# Substitutions in a minibinder against a DUF4325 domain-containing protein

The target was a DUF4325 domain-containing protein.

Target sequence: MTKIELYNYTGDFAENKDIAKDLRINCIEPNIVNDSVQLDFNNITSATQSFIHALISNVIRINGVDVLDRLYFKNCNDQIKTIINIVVDYVQDGIFIDPEDM

Starting binder sequence: SPEEEAEEILFDLGAELLAIKNSPDWEAKAQDLLERFAPKLVEHGLEGMVERLVEAAVEADSFDEFRERFREVLAQ

Folding the sequences together gives this model.
Amino acid sequence: MTKIELYNYTGDFAENKDIAKDLRINCIEPNIVNDSVQLDFNNITSATQSFIHALISNVIRINGVDVLDRLYFKNCNDQIKTIINIVVDYVQDGIFIDPEDM
Amino acid sequence: SPEEEAEEILFDLGAELLAIKNSPDWEAKAQDLLERFAPKLVEHGLEGMVERLVEAAVEADSFDEFRERFREVLAQ
Repeated sequence: MTKIELYNYTGDFAENKDIAKDLRINCIEPNIVNDSVQLDFNNITSATQSFIHALISNVIRINGVDVLDRLYFKNCNDQIKTIINIVVDYVQDGIFIDPEDM
Repeated sequence: SPEEEAEEILFDLGAELLAIKNSPDWEAKAQDLLERFAPKLVEHGLEGMVERLVEAAVEADSFDEFRERFREVLAQ
């Protein structure tokens, strides 16, 4: 299991989608095919839709929805849970709001 | 494009407002959120859209409804 402490990369406001893309490519994608990844939101007070989208959406598209059994979201507050659920629902429904992904 | 970046900033803000609007401490959370977004809002000249964006998030009963209202905010 690969464990990622997001606060170390973002501080308490997770909004920078370039940081999210770097974490996805360098830390999530290499470790999710045959293993699990934990995203630790400890000390994160707010995360934007564009950050969460850049972090996980392509992981789910490429690996299929079953990847969610190997992707763990730890220590999320209610705001972060809501945003994650929105992003996951969009990927499963094929709905894309971010112009960069279209 | 500058237009796509402005839309993303507003959409991120609106989605966050939607996520917190039913919280017991939503007023304090909304104030903190606006303060965090203020540099981007000022840089892109988006301050004038904030009132309508807040209204769109508060009035929406779902994320799908928020997306429809968001498109109307952008159409100004």

All structures and binding changes described here were computed predictions, not measurements.

## Round 1

Where E4A + E7R + E16M was made, the binder's predicted affinity climbed. On binder helix 1, E16 had hydrogen-bonded to target S46, Q79 and the T48 backbone; M16 instead lay against target F13, A47, T48 and Q79, suggesting that this patch suited a flexible nonpolar chain. Binder A4 met target E100, and R7 only grazed the target. No substitution could be credited alone, and all three entered the parent, the best design so far.

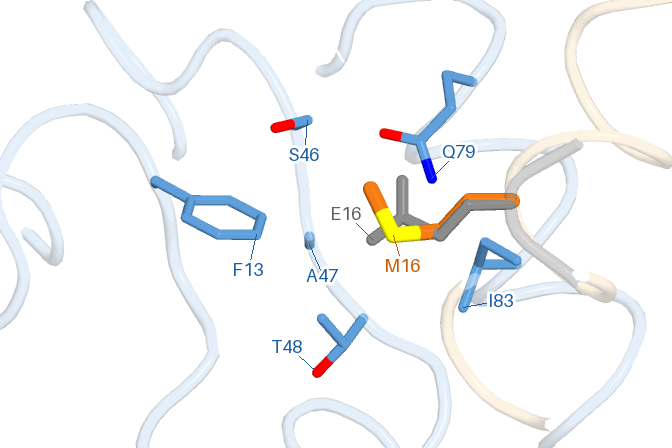
E16M, with the old side chain gray, the new one orange, and target F13, S46, A47, T48, Q79 and I83 blue. The close-ups each come from a single predicted structure, whose polar contacts are dashed; the text follows the consensus of the predictions, so the two can differ.

## Round 2

What F11L + A19L + F70V produced was much weaker predicted binding. Binder position 11 lost its contacts with target Q49, I97, P99 and M102, and position 70, on helix 4, lost target M102. Binder L19 kept alanine's partners, but neighboring I20 left target Q79. Lost packing or crowding could have been responsible. The parent was kept.

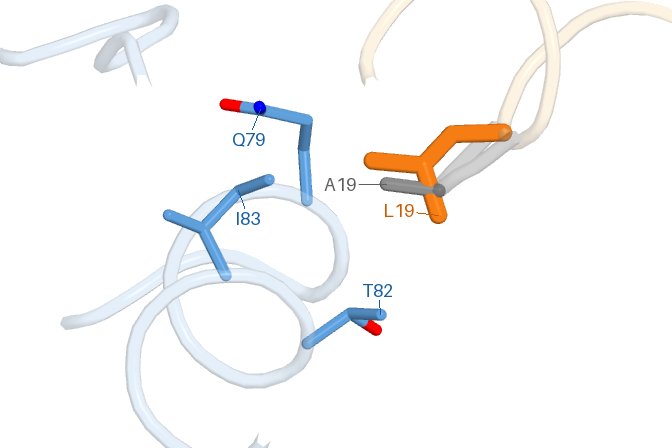
A19L beside target Q79, T82 and I83.

## Round 3

The predicted verdict on F63L was greatly worsened binding. On binder helix 4, F63 had rested against target I86, Y90 and I97, whereas leucine no longer reached I97. This hydrophobic surface apparently needed the larger, flat ring, so F63 stayed.

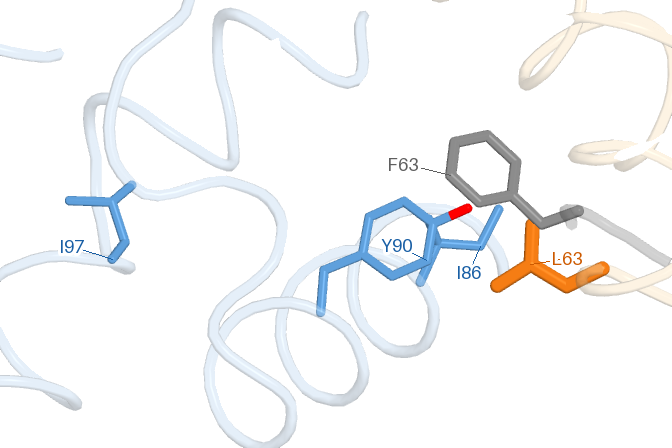
F63L with target I86, Y90 and I97.

## Round 4

Introducing F37M gave an improvement in modelled binding. Both side chains, on binder helix 2, leaned on target F13, but binder D12 gained a hydrogen bond to target Q49, which binder A15 now also touched. The flexible methionine may have let helix 1 settle more favorably. This variant became the parent.

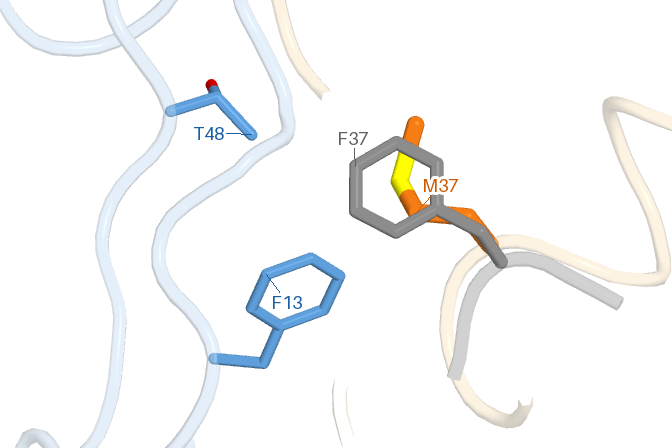
F37M near target F13 and T48.

## Round 5

For predicted binding to the target, L18F + R36K was beneficial. On binder helix 1, F18 reached target I86, where leucine had made no lasting contact. On helix 2, K36 preserved arginine's salt bridge to target D12 and contact with target F13, adding hydrogen bonds to target T45 and S46. Either gain might have helped, and both substitutions were carried forward.

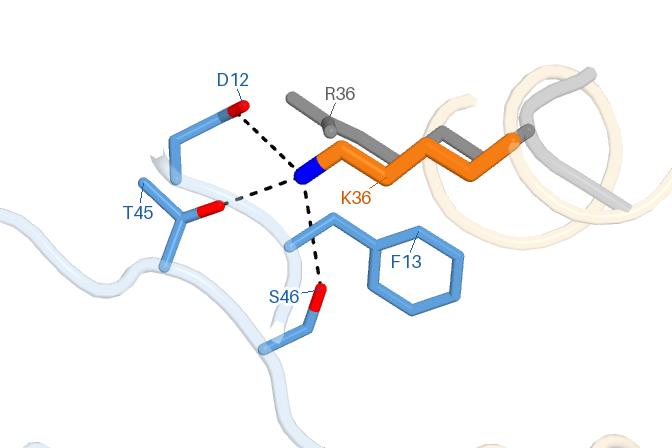
R36K among target D12, F13, T45 and S46.

## Round 6

The expected effect of E8K + F11I was weaker binding. Binder E8 had formed a salt bridge with target K17; lysine put a like charge there, a plausible source of repulsion. Binder I11 also lost target Q49 and I97 while touching P99 and M102, so the charge reversal was not isolated. Neither substitution was retained.

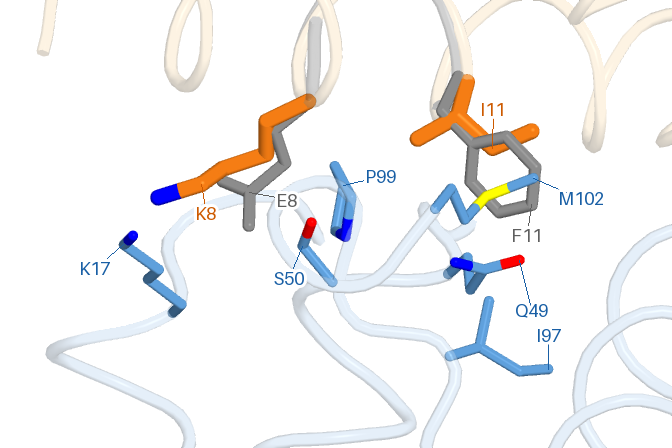
E8K + F11I with target K17, Q49, S50, I97, P99 and M102.

## Round 7

Where R7I was made, computed affinity was essentially preserved. Binder R7 had only brushed target P99 and E100, and isoleucine merely skimmed target M102, suggesting a peripheral position. The parent kept R7.

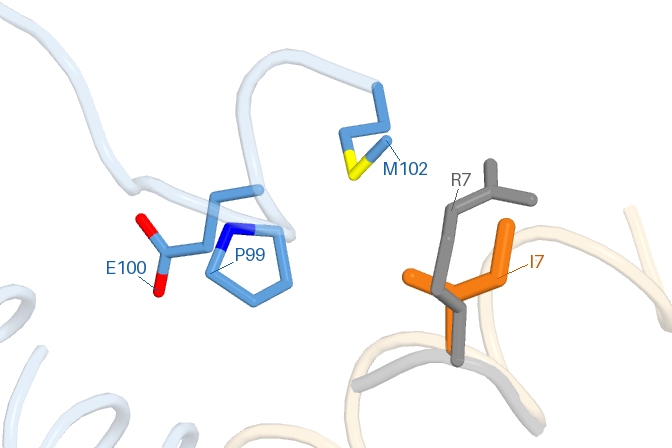
R7I near target P99, E100 and M102.

## Round 8

M16Q + A19L produced far weaker predicted binding. Binder Q16 traded methionine's packing for hydrogen bonds to target Q79 and the A47 backbone. As in round 2, binder I20 lost target Q79 with L19 beside it, and binder K36 also lost its hydrogen bonds. Polarity at 16, bulk at 19 or both may have hurt, and the pair was dropped.

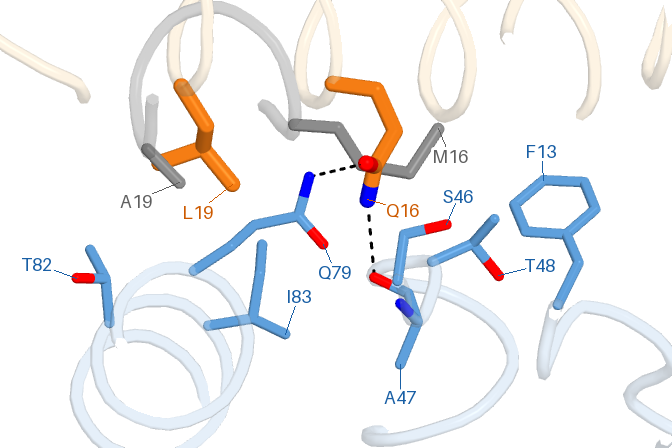
M16Q + A19L with target F13, A47, T48, Q79, T82 and I83.

## Round 9

The computed verdict on R7E was roughly steady binding. The restored glutamate made no persistent target contact, and the parent was unchanged. Since positive, negative and nonpolar residues fared alike here, the gain in round 1 probably came from E16M, E4A or both.

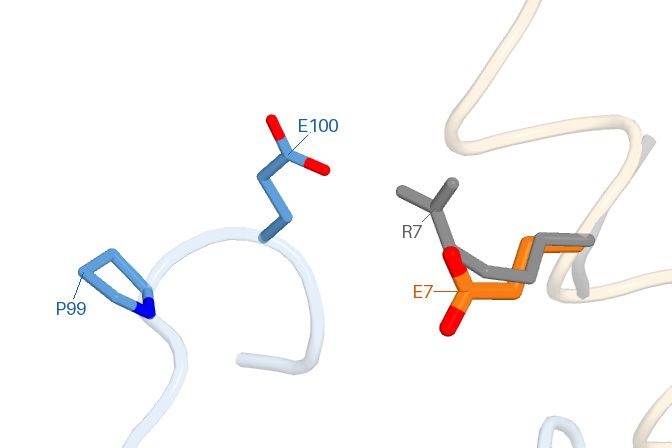
R7E near target P99 and E100.

## Round 10

Introducing A15L + F70D brought a decline in predicted binding. On binder helix 1, A15 had scarcely reached the target; leucine pressed against target Q49 and I86, while binder A19 lost target I83. Binder D70 gave up the ring's contact with target M102. Either wedging by leucine or lost hydrophobic contact could explain the result, and the parent stood.

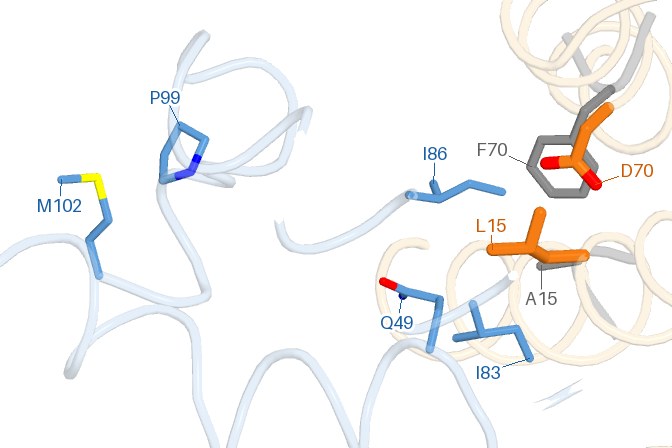
A15L + F70D with target Q49, I83, I86, P99 and M102.

## Round 11

For modelled binding, D12Y + M37R was severely harmful. Binder D12 had nestled against target T48 and S50, hydrogen-bonding to the S50 side chain and backbone, while binder M37 covered target F13. The variant could not be placed reliably, so its contacts were unknown. Bulk in a tight polar site or charge against a nonpolar one may have been the cause. Both substitutions were discarded.

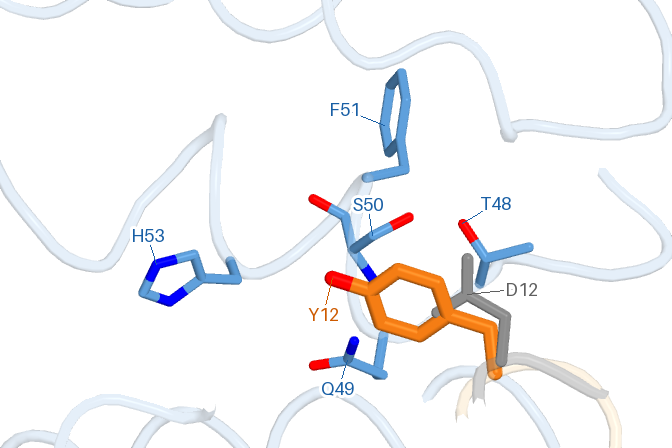
D12Y, overlaid on the parent's pose, with target T48, Q49, S50, F51 and H53.

## Round 12

The expected effect of F11L was binding neither stronger nor weaker. Binder L11 held target Q49 but let go of I97 and M102, contacts that thus seemed dispensable. This shifted suspicion for round 2 toward A19L or F70V. The parent retained F11.

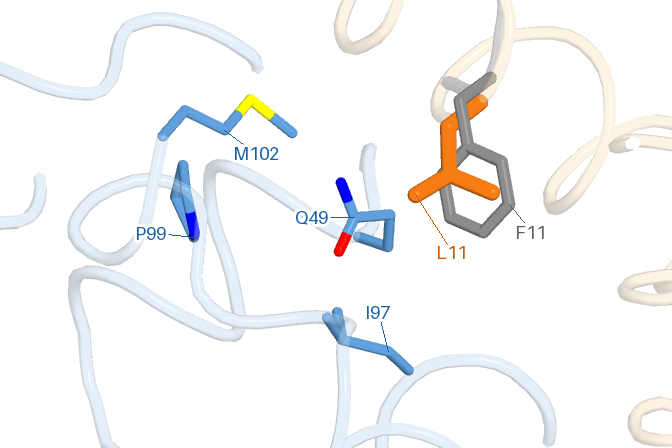
F11L with target Q49, I97, P99 and M102.

## Round 13

Where F11S + D12S was made, predicted affinity fell steeply. No trustworthy binding arrangement emerged, so new contacts could not explain the fall, and the variant was set aside. As in round 11, binder D12 had been replaced, suggesting that its hydrogen bonds to target S50 anchored the helix, although neither round changed it alone.

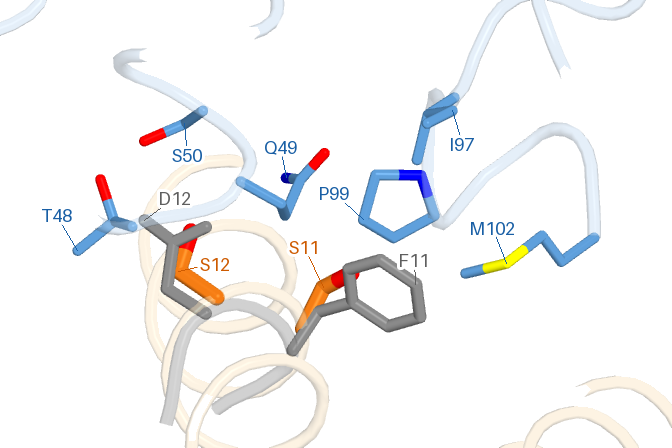
F11S + D12S, overlaid on the parent's pose, with target T48, Q49, S50 and I97.

## Round 14

What E8W + A19Q produced was much weaker computed binding. Binder W8 spread over target K17, S50, P99 and E100, and binder E5 took over the salt bridge to K17. Binder Q19 hydrogen-bonded to target Q49, but both it and I20 lost target Q79. The new contacts apparently could not offset the altered fit, and the parent remained.

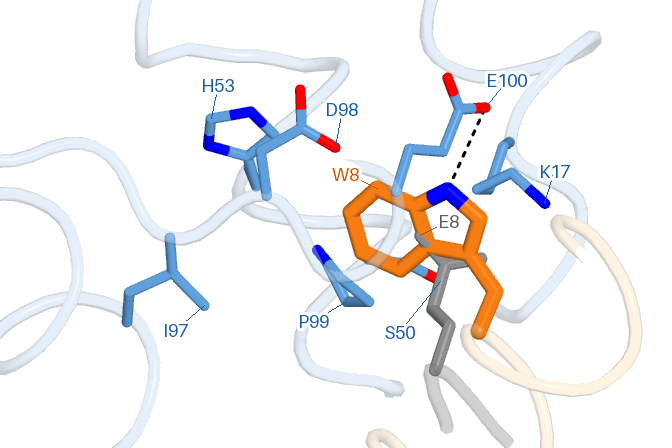
E8W with target K17, S50, P99 and E100.

## Round 15

The predicted verdict on F11E + R67I was broadly steady binding. Binder E11 replaced the ring's packing with a hydrogen bond to target Q49. On helix 4, binder position 67 exchanged target Y90 and M102 for F96, while binder E8 came near the like-charged target D98. Both positions seemed tolerant, though opposing effects could have cancelled. The pair was not adopted.

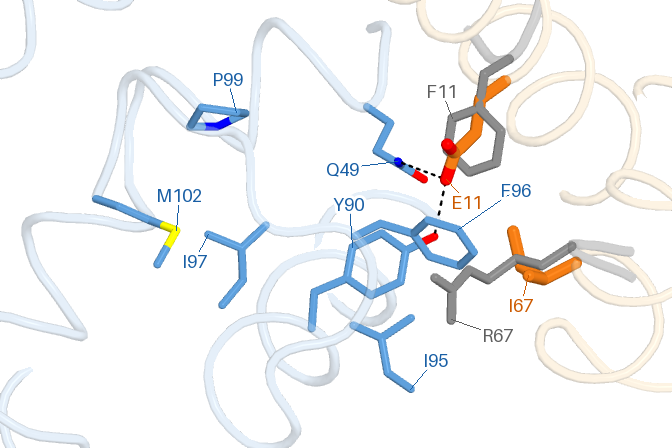
F11E + R67I with target Q49, Y90, F96, I97 and M102.

## Round 16

Introducing K36R gave no appreciable shift in modelled binding. Arginine kept the salt bridge to target D12 and the contact with target F13, but lacked the hydrogen bonds to target T45 and S46. Those bonds evidently mattered little, making L18F the likelier source of the gain in round 5. The parent kept K36.

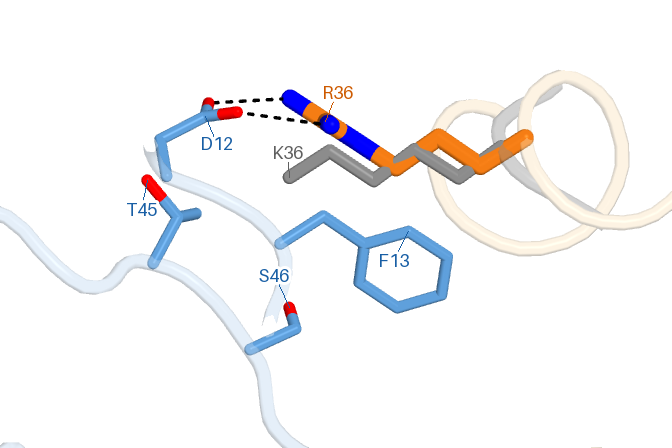
K36R among target D12, F13, T45 and S46.

## Round 17

For predicted binding, A19L was very harmful. Leucine touched target Q79, T82 and I83 just as alanine had, yet binder I20 lost target Q79 and binder K36 lost its hydrogen bond to target S46. The larger side chain probably propped the surfaces apart, which could also account for rounds 2 and 8. A19 stayed.

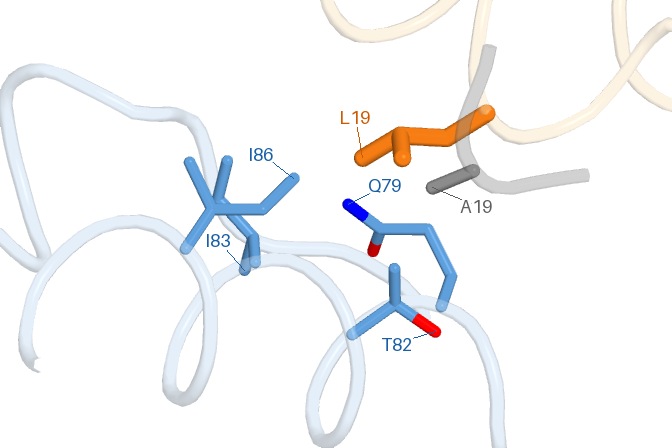
A19L beside target Q79, T82, I83 and I86.

## What the target wants from a binder

The best design came from round 5 and carried E4A + E7R + E16M + L18F + R36K + F37M. It was predicted to bind far better than the starting design, with a confidently modelled interface.

Final binder sequence: SPEAEAREILFDLGAMLFAIKNSPDWEAKAQDLLEKMAPKLVEHGLEGMVERLVEAAVEADSFDEFRERFREVLAQ

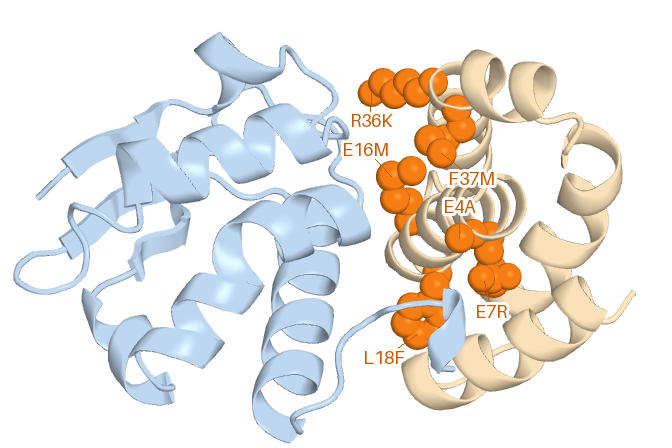
The final complex, with the target pale blue, the binder pale orange and side chains that differ from the start as orange spheres.

The clearest preferences in the predictions came from single substitutions: a small residue at binder position 19 against target Q79, T82 and I83; phenylalanine over leucine at 63 against target I86 and Y90; and methionine over phenylalanine at 37 against target F13.

Less directly, the predictions favored aspartate at binder position 12 for target S50, glutamate at 8 for target K17, methionine at 16 for target F13, A47 and T48, and phenylalanine at 18 for target I86. Either lysine or arginine served at 36, opposite target D12. Binder K40 paired with target E15 but was never varied.

Binder position 7 was permissive, as 11 and 67 appeared to be, while the value of F70 remained unresolved. The predictions disfavored added bulk at 19 and loss of the ring at 63, along with every combination that removed the acidic side chain at 8 or 12.